Researcher: A tyrosine just ahead of the Cys-Pro-Tyr-Cys motif marks this site on a eukaryotic glutaredoxin domain-containing protein.

The target is: MPAVNPAKELVKENKAIIFSATYCPYCRKAKDVLKSTGAKFKIVEVDVEKKGNELRKGLYSLTGRTSVPAVFVHGKFIGGCNDGPGVVPLQKKGKLVPLLKEAGAL

The starting antibody Fv, numbered sequentially along each chain, is: VH: EVQLVQSGAEVKKPGESLKISCKGSGYTFTDYIIGWVRQMPGKGLEWMGIILPVNSKSRYSPSFQGQVTISADKSISTAYLQWSSLKASDTAMYYCARADWDGGKIAFDIWGQGTMVTVSS VL: DIQMTQSPSTLSASVGDRVTITCRASQSIYDNLAWYQQRPGKAPKLLIYKVSTLESGVPSRFSGSGSGTEFTLTISSLQPDDFATYYCQHFNDLPPTYTFGQGTKVEIK

The predicted pose of the binder on its target:
Amino acid sequence: MPAVNPAKELVKENKAIIFSATYCPYCRKAKDVLKSTGAKFKIVEVDVEKKGNELRKGLYSLTGRTSVPAVFVHGKFIGGCNDGPGVVPLQKKGKLVPLLKEAGAL
Amino acid sequence: EVQLVQSGAEVKKPGESLKISCKGSGYTFTDYIIGWVRQMPGKGLEWMGIILPVNSKSRYSPSFQGQVTISADKSISTAYLQWSSLKASDTAMYYCARADWDGGKIAFDIWGQGTMVTVSS
Amino acid sequence: DIQMTQSPSTLSASVGDRVTITCRASQSIYDNLAWYQQRPGKAPKLLIYKVSTLESGVPSRFSGSGSGTEFTLTISSLQPDDFATYYCQHFNDLPPTYTFGQGTKVEIK
Repeated sequence: MPAVNPAKELVKENKAIIFSATYCPYCRKAKDVLKSTGAKFKIVEVDVEKKGNELRKGLYSLTGRTSVPAVFVHGKFIGGCNDGPGVVPLQKKGKLVPLLKEAGAL
Repeated sequence: EVQLVQSGAEVKKPGESLKISCKGSGYTFTDYIIGWVRQMPGKGLEWMGIILPVNSKSRYSPSFQGQVTISADKSISTAYLQWSSLKASDTAMYYCARADWDGGKIAFDIWGQGTMVTVSS
Repeated sequence: DIQMTQSPSTLSASVGDRVTITCRASQSIYDNLAWYQQRPGKAPKLLIYKVSTLESGVPSRFSGSGSGTEFTLTISSLQPDDFATYYCQHFNDLPPTYTFGQGTKVEIK
């Protein structure tokens, strides 16, 4: 049984990570919010990755969603841009920076 | 009132150029993708391509790559579809539509009224 | 390339009928499917996204189901405004691909 999930491995390897697509406006907005915190985070642009389809399958397995953006902090899915809960509402509630600090990404 | 308002109907001859427009209002234009869709008379819907107006990045359906140009001017919230040399087979209704990507929706939630393009000799 | 095939191409029905339209994808599209209604002479209108989520303002007689490669749109009790052409559309963001089915015309019997 192939157990390797490339998205899961990337999530494990990075304190904060965003799975993104270069043409997606909500991905750009989410990246802007993360940048505004000063945090270090990995960007994976699934639309230009050679293994983009495997990454999409991996994200679906982890989150039940194929959509981008998908943001993980300290291995936990924290949503996309405006949902699940998402970086925008987390920032507005003052919860995003503490999550990033706890993960060591700040 | 989120709207996409398209330029008016066009009657053209083969070989002429044409640029039609799609103006968005009632929302932040740069937060969304604009797609173009063709509907030939009596036929179904065909996706032609998309553009992200914030940086003018576009992507075309393989059937339309090299056949049209999709562009945008974000300063006036307007997307464009352009032909350098029209053919009679370009006779169709052309729609623009806004793609809502948030939360994995990924659907054309707002459509323009359409621009009829007639190309005849 | 992913092909979307609707069936039937045309159906005749009466007001009050239950109508089912099928959309098949040539390979899995997960839940990346939307349904649109186009009344004669009008622009398409989004009905359902993510297979089964109704767009705001869409009557509850419309429903969607399915997964993977086979999806259905159901109108539980057809109304006069529902005589229209219906399109499924897949969305794929790797690479970005947006493909419509060929359409299903619902006509008055």

Modeller: That is target Tyr23, which both chains touch. All structures and binding effects here are computed, with nothing measured.

Researcher: What does heavy-chain Trp101Leu/light-chain Leu94Glu do?

Modeller: It scores far below the start. Trp101 normally lies against target Tyr23, Cys24 and Tyr26, and Leu94 against Val46, Asp47, Gly52 and Arg56. The mutant cannot be placed reliably, perhaps because it loses a ring and brings an acid near Asp47.

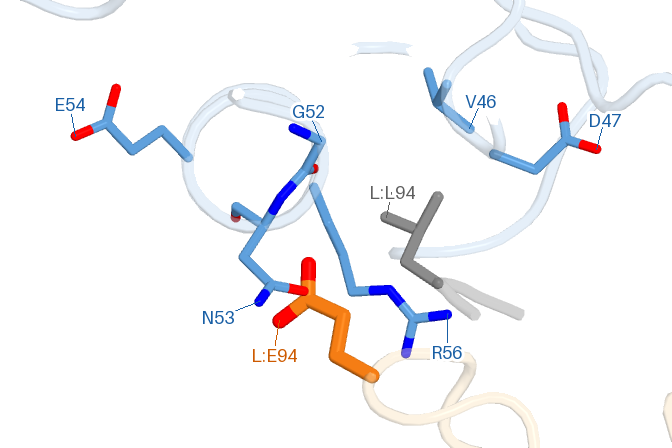
Light-chain Leu94Glu on the earlier pose, old side chain gray and new orange, with target Val46, Asp47 and Arg56 blue. Throughout, dashed lines are the polar contacts of just the one model drawn; the text follows the consensus of the predictions, so the two can differ.

Researcher: And heavy-chain Lys57Thr/Gly104Asn?

Modeller: A large predicted loss. The original residues only graze target Thr22 and Ser67, respectively, so their contacts do not explain why the binding pose becomes uncertain.

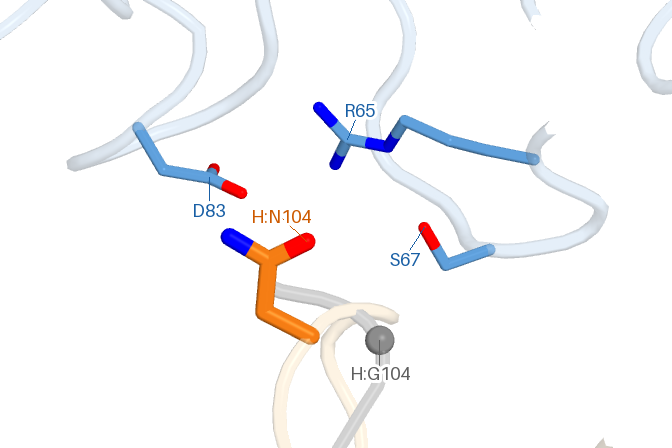
Heavy-chain Gly104Asn on the earlier pose, with target Arg65, Ser67 and Asp83.

Researcher: Heavy-chain Tyr32Thr/Ile33Asn/Asn55Lys?

Modeller: This is predicted to strengthen binding and becomes the running best. Asn33 keeps isoleucine's contact with target Pro25 and trades packing against Tyr23 for a hydrogen bond to its backbone. Thr32 gives up a hydrogen bond to target Tyr26, Lys55 brushes Arg28, and light-chain Asn92 adds a backbone hydrogen bond to target Arg56. Asn33's amide plausibly helps, but its effect is not isolated.

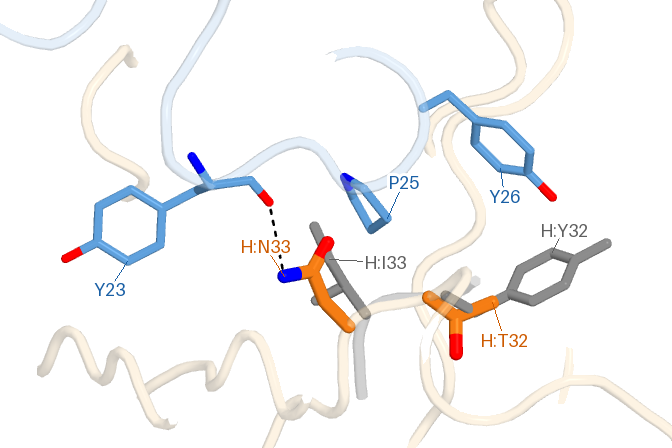
Heavy-chain Tyr32Thr/Ile33Asn with target Tyr23, Pro25 and Tyr26.

Researcher: Heavy-chain Thr32Leu/light-chain Asn92Gln?

Modeller: It is expected to hurt. Leu32 gains packing against target Tyr26, but Gln92 holds target Arg56 only through the backbone bond. The longer amide may be misplaced for asparagine's other hydrogen bond.

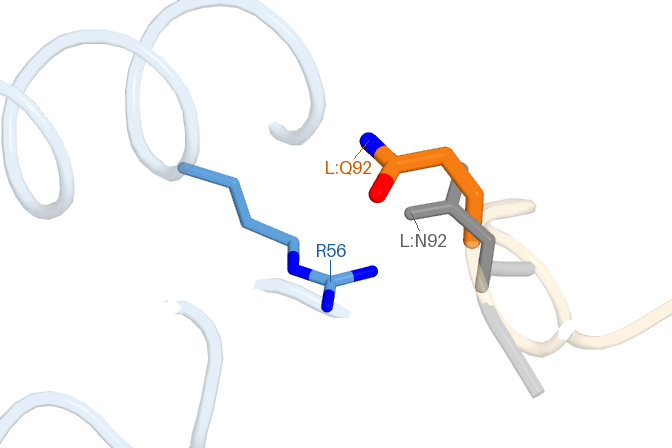
Light-chain Asn92Gln with target Arg56.

Researcher: What about heavy-chain Asn33Pro/Arg59Gly?

Modeller: Binding is predicted to weaken sharply. No dependable pose emerges. Proline lacks the amide that bonds to target Tyr23's backbone, and glycine removes the arginine resting against that same tyrosine, so either could be responsible.

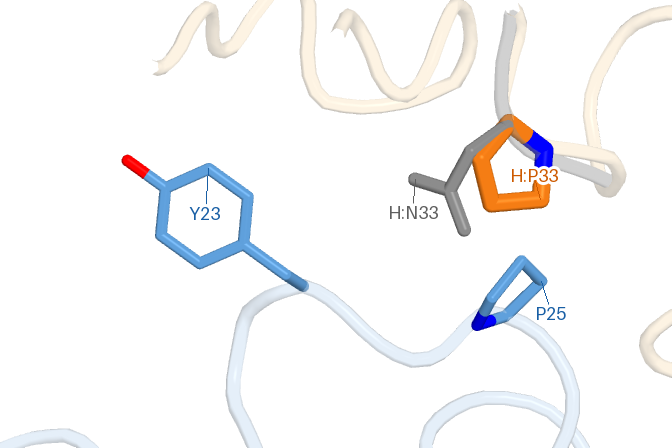
Heavy-chain Asn33Pro on the earlier pose, with target Tyr23 and Pro25.

Researcher: Heavy-chain Thr32Phe/Trp101Thr?

Modeller: This scores below the running best. Trp101 covers target Tyr23, Cys24, Pro25 and Val68, whereas threonine just reaches Tyr26. Phe32 only skims Pro25 and Tyr26, probably too little to compensate. Light-chain Asn92 also loses its backbone bond.

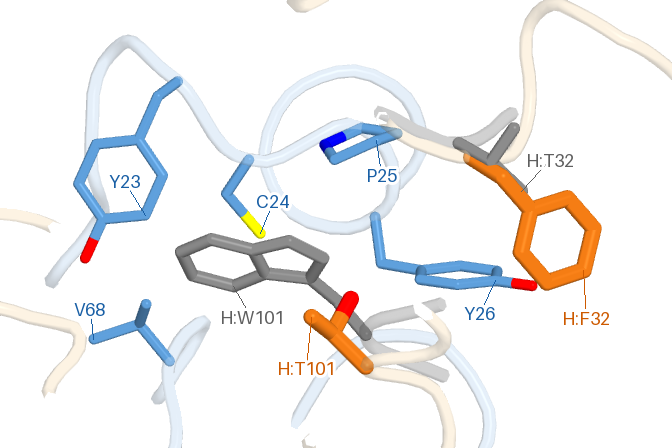
Heavy-chain Thr32Phe/Trp101Thr with target Tyr23 through Tyr26 and Val68.

Researcher: Heavy-chain Leu52Ile/Val54Phe?

Modeller: A predicted gain, and both substitutions carry forward. Where valine meets only target Arg28, Phe54 spreads across Tyr23, Cys24, Pro25 and Arg28. Ile52 keeps Tyr23 but releases Pro25. The broad ring probably buries more of this surface, though either substitution may contribute.

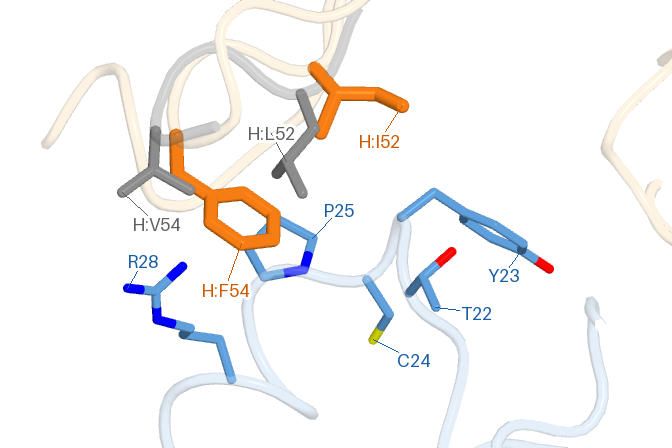
Heavy-chain Leu52Ile/Val54Phe with target Tyr23, Cys24, Pro25 and Arg28.

Researcher: Heavy-chain Asp102Ser alone?

Modeller: It is predicted to be harmful. Serine stays against target Tyr26 but loses aspartate's packing and hydrogen bond with Asn82, suggesting it is too short to span both.

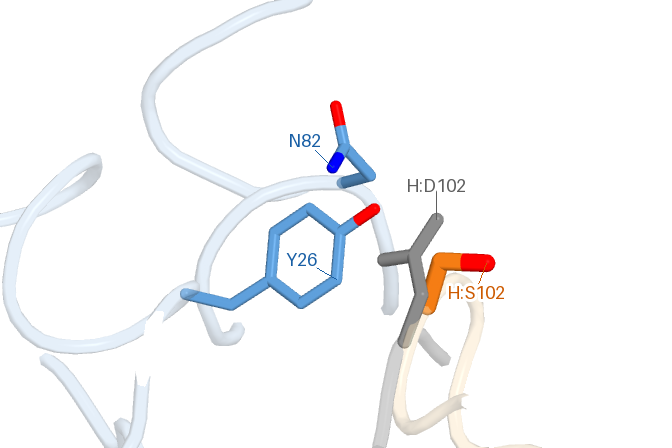
Heavy-chain Asp102Ser with target Tyr26 and Asn82.

Researcher: Heavy-chain Phe54Leu/Gly103Leu?

Modeller: That mutant scores far below the running best. Its placement is unreliable. It removes the ring covering target Pro25 and Arg28 and adds bulk where glycine lightly touches target Asp83, so lost packing and crowding are both plausible.

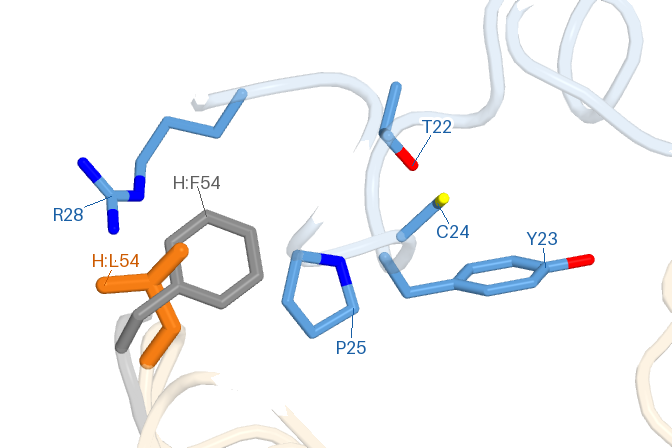
Heavy-chain Phe54Leu with target Tyr23, Pro25 and Arg28.

Researcher: How does heavy-chain Trp101Tyr/light-chain Pro95Lys fare?

Modeller: It is expected to help, and both are kept. By this stage Trp101 only skims target Pro25 and Tyr26, while the smaller tyrosine settles against Tyr23, Cys24 and Pro25. Lys95 has no lasting contact, where proline grazes target Asp47. Light-chain Asp31 gains a hydrogen bond to target Thr66, light-chain Phe91 meets Tyr23, and light-chain Asp93 forms a salt bridge with Arg56, although light-chain Leu94 leaves Asp47. The benefit may therefore involve both chains.

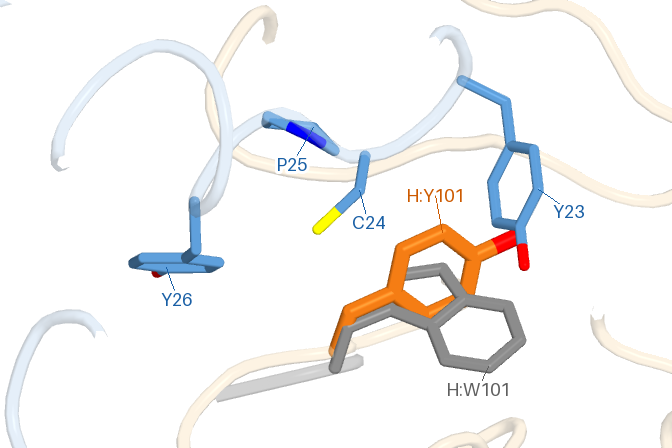
Heavy-chain Trp101Tyr with target Tyr23 through Tyr26.

Researcher: Light-chain Leu94Val?

Modeller: It is predicted to be harmless but no better, so leucine stays. Valine retains target Val46, Gly52 and Arg56 while losing Asn53. Heavy-chain Arg59 gains bonds to target Thr22 and Asp47, and heavy-chain Asn33 loses its Pro25 packing. These shifts may cancel.

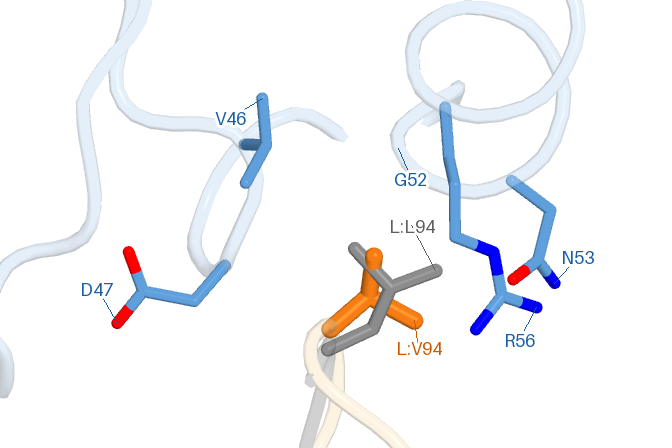
Light-chain Leu94Val with target Val46, Gly52, Asn53 and Arg56.

Researcher: Heavy-chain Ile52Val/light-chain Leu94Phe?

Modeller: A predicted loss. Val52 still meets target Tyr23, and Phe94 exchanges target Asn53 for Leu55. Heavy-chain Tyr101 and Asp102 lose packing against target Cys24 and Asn82, respectively, possibly because the larger ring shifts the antibody.

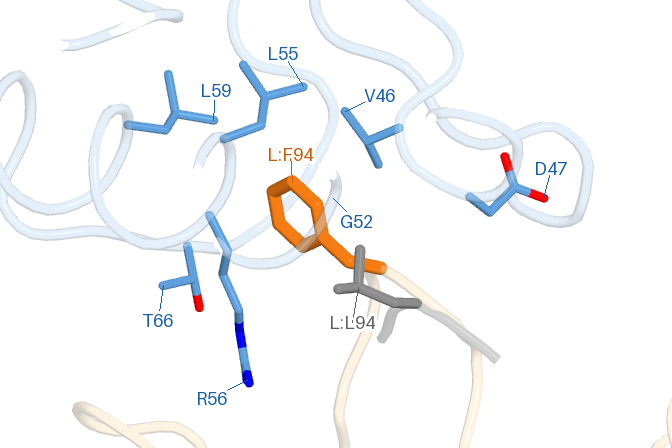
Light-chain Leu94Phe with target Val46, Leu55 and Arg56.

Researcher: Heavy-chain Tyr101Arg with light-chain Phe91Ile/Leu94Val?

Modeller: Together they are predicted to weaken binding. Arg101 keeps only target Tyr23, Ile91 loses that tyrosine, and Val94 gives up Val46 and Asn53. A hydrogen bond to target Thr66 passes from light-chain Asp31 to Asp93. Since Leu94Val alone is neutral, the missing rings are the likelier cause.

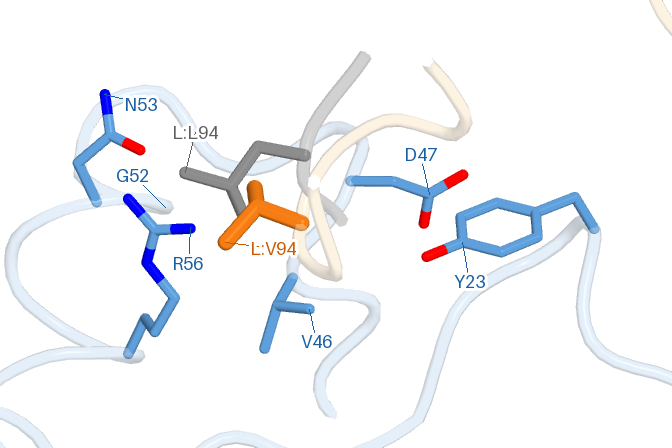
Light-chain Leu94Val with target Tyr23, Val46, Gly52 and Arg56.

Researcher: Heavy-chain Asp31Val/Asp100Met?

Modeller: The pair scores below the running best. Valine cannot make Asp31's salt bridges to target Arg28 and Lys29, which probably matters, while position 100 just brushes target Tyr26 either way. Packing against target Cys24 by heavy-chain Tyr101, and against Asn82 by heavy-chain Asp102, also disappears.

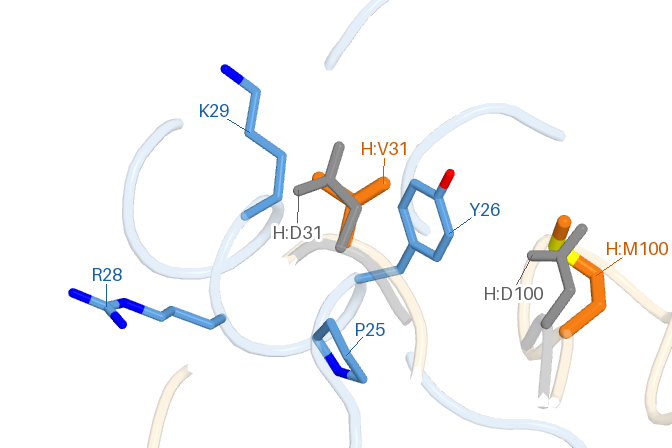
Heavy-chain Asp31Val/Asp100Met with target Tyr26, Arg28 and Lys29.

Researcher: Light-chain Asn32Arg/Leu94Pro?

Modeller: This is expected to hurt. Arg32 keeps the hydrogen bond to target Thr66, adding packing and a bond to its backbone. However, Pro94 trades target Val46 and Arg56 for Asp47, and light-chain Asp93 replaces its backbone bond to target Tyr23 with another hydrogen bond. Proline may distort the loop enough to outweigh the additions.

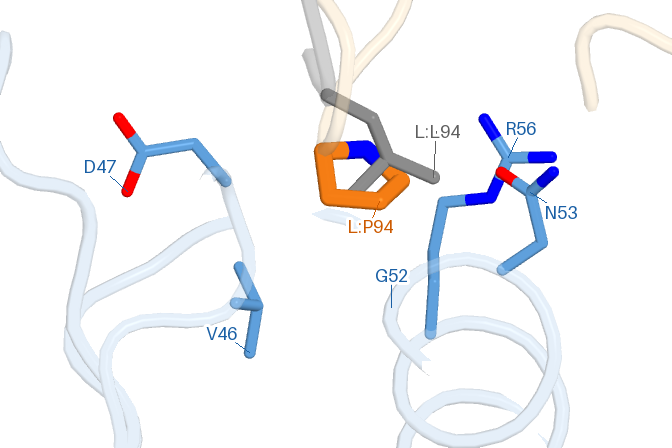
Light-chain Leu94Pro with target Val46, Asp47 and Arg56.

Researcher: Heavy-chain Arg59Asn/Tyr101Ile with light-chain Leu94Tyr?

Modeller: The combination is predicted to be harmful. Asn59 loses a faint touch on target Thr22, and Ile101 loses Pro25. Tyr94 leaves target Asn53, reaches Leu55 and bonds to Thr66's backbone, but light-chain Asp31 loses its Thr66 bond. Heavy-chain Asp102 stops packing against target Asn82 and sits near Asp83, where like charges may repel.

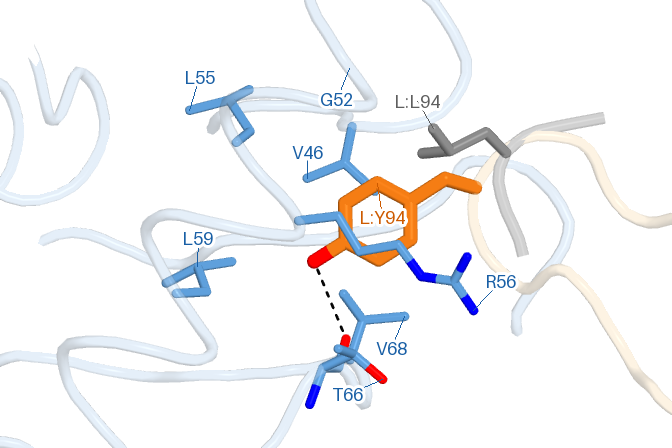
Light-chain Leu94Tyr with target Leu55, Arg56 and Thr66.

Researcher: Light-chain Pro96Gly?

Modeller: It scores above the running best and replaces it. Glycine gives up most of proline's contact with target Tyr23, and heavy-chain Tyr101 loses Cys24. Heavy-chain Arg59 now lies against Tyr23, hydrogen-bonds to target Thr22 and forms a salt bridge with Asp47. Extra room or flexibility may admit the arginine, though those same bonds accompany the neutral Leu94Val and may not explain the gain alone.

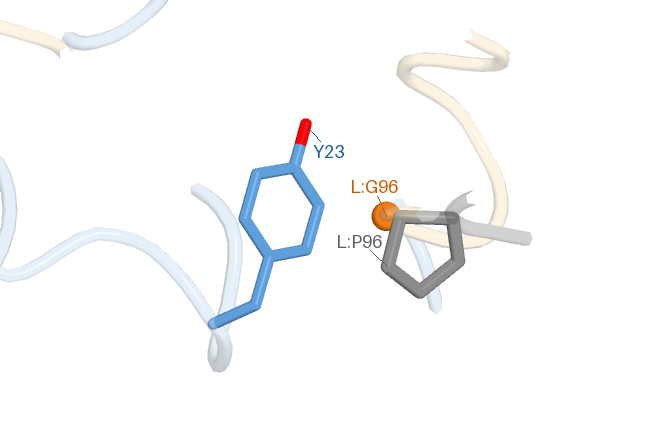
Light-chain Pro96Gly with target Tyr23.

Researcher: Heavy-chain Ser58Ala?

Modeller: Predicted binding is essentially unchanged, so serine stays. Neither residue makes a lasting contact with the target.

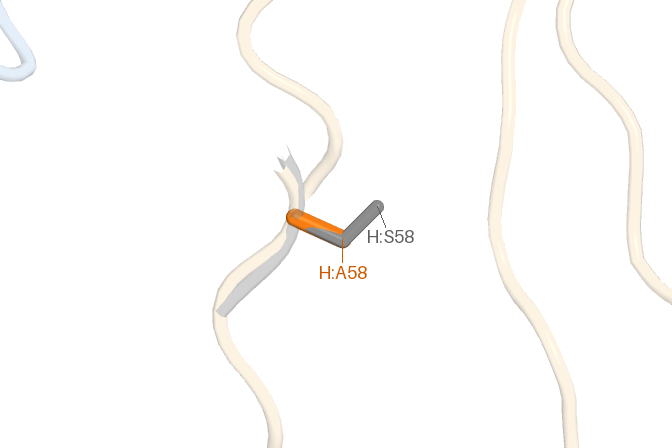
Heavy-chain Ser58Ala, with no target residue close enough to draw.

Researcher: Which design is best overall?

Modeller: The one carrying heavy-chain Tyr32Thr/Ile33Asn/Leu52Ile/Val54Phe/Asn55Lys/Trp101Tyr and light-chain Pro95Lys/Pro96Gly. It scores far above the start, with a confidently modelled interface.

Its sequence is: VH: EVQLVQSGAEVKKPGESLKISCKGSGYTFTDTNIGWVRQMPGKGLEWMGIIIPFKSKSRYSPSFQGQVTISADKSISTAYLQWSSLKASDTAMYYCARADYDGGKIAFDIWGQGTMVTVSS VL: DIQMTQSPSTLSASVGDRVTITCRASQSIYDNLAWYQQRPGKAPKLLIYKVSTLESGVPSRFSGSGSGTEFTLTISSLQPDDFATYYCQHFNDLKGTYTFGQGTKVEIK

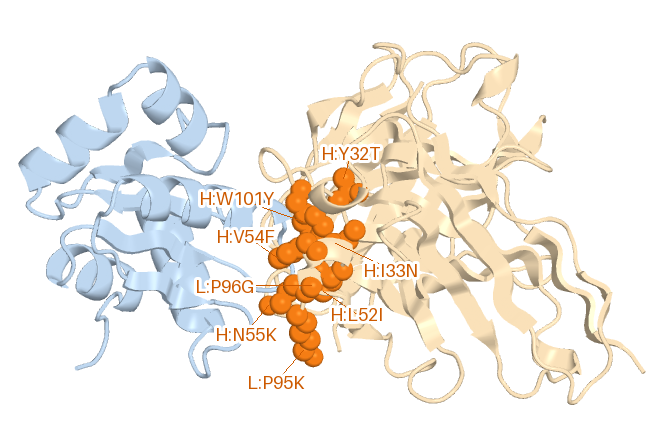
The final complex, target pale blue and binder pale orange, with side chains that differ from the start as orange spheres.

Researcher: What does this target want from a binder?

Modeller: The predictions favor aromatic and nonpolar cover over target Tyr23 through Pro25, from heavy-chain Ile52, Phe54 and Tyr101 and light-chain Phe91, with heavy-chain Asn33's amide bonding to the backbone.

Around that, they favor matched polar partners: heavy-chain Asp31 for target Arg28 and Lys29, heavy-chain Asp102 for Asn82, and heavy-chain Arg59 for Thr22 and Asp47, apparently aided by light-chain Gly96. Light-chain Tyr30, Asn32 and Asp93 engage the patch around target Arg56 and Thr66, and light-chain position 94 suits leucine or valine.

They disfavor shortening heavy-chain Asp102 to serine. With less certainty, because the substitutions come in combinations, they also disfavor removing the central rings or heavy-chain Asp31's charge, enlarging heavy-chain Gly103 or Gly104, and putting an acid, proline or aromatic at light-chain position 94.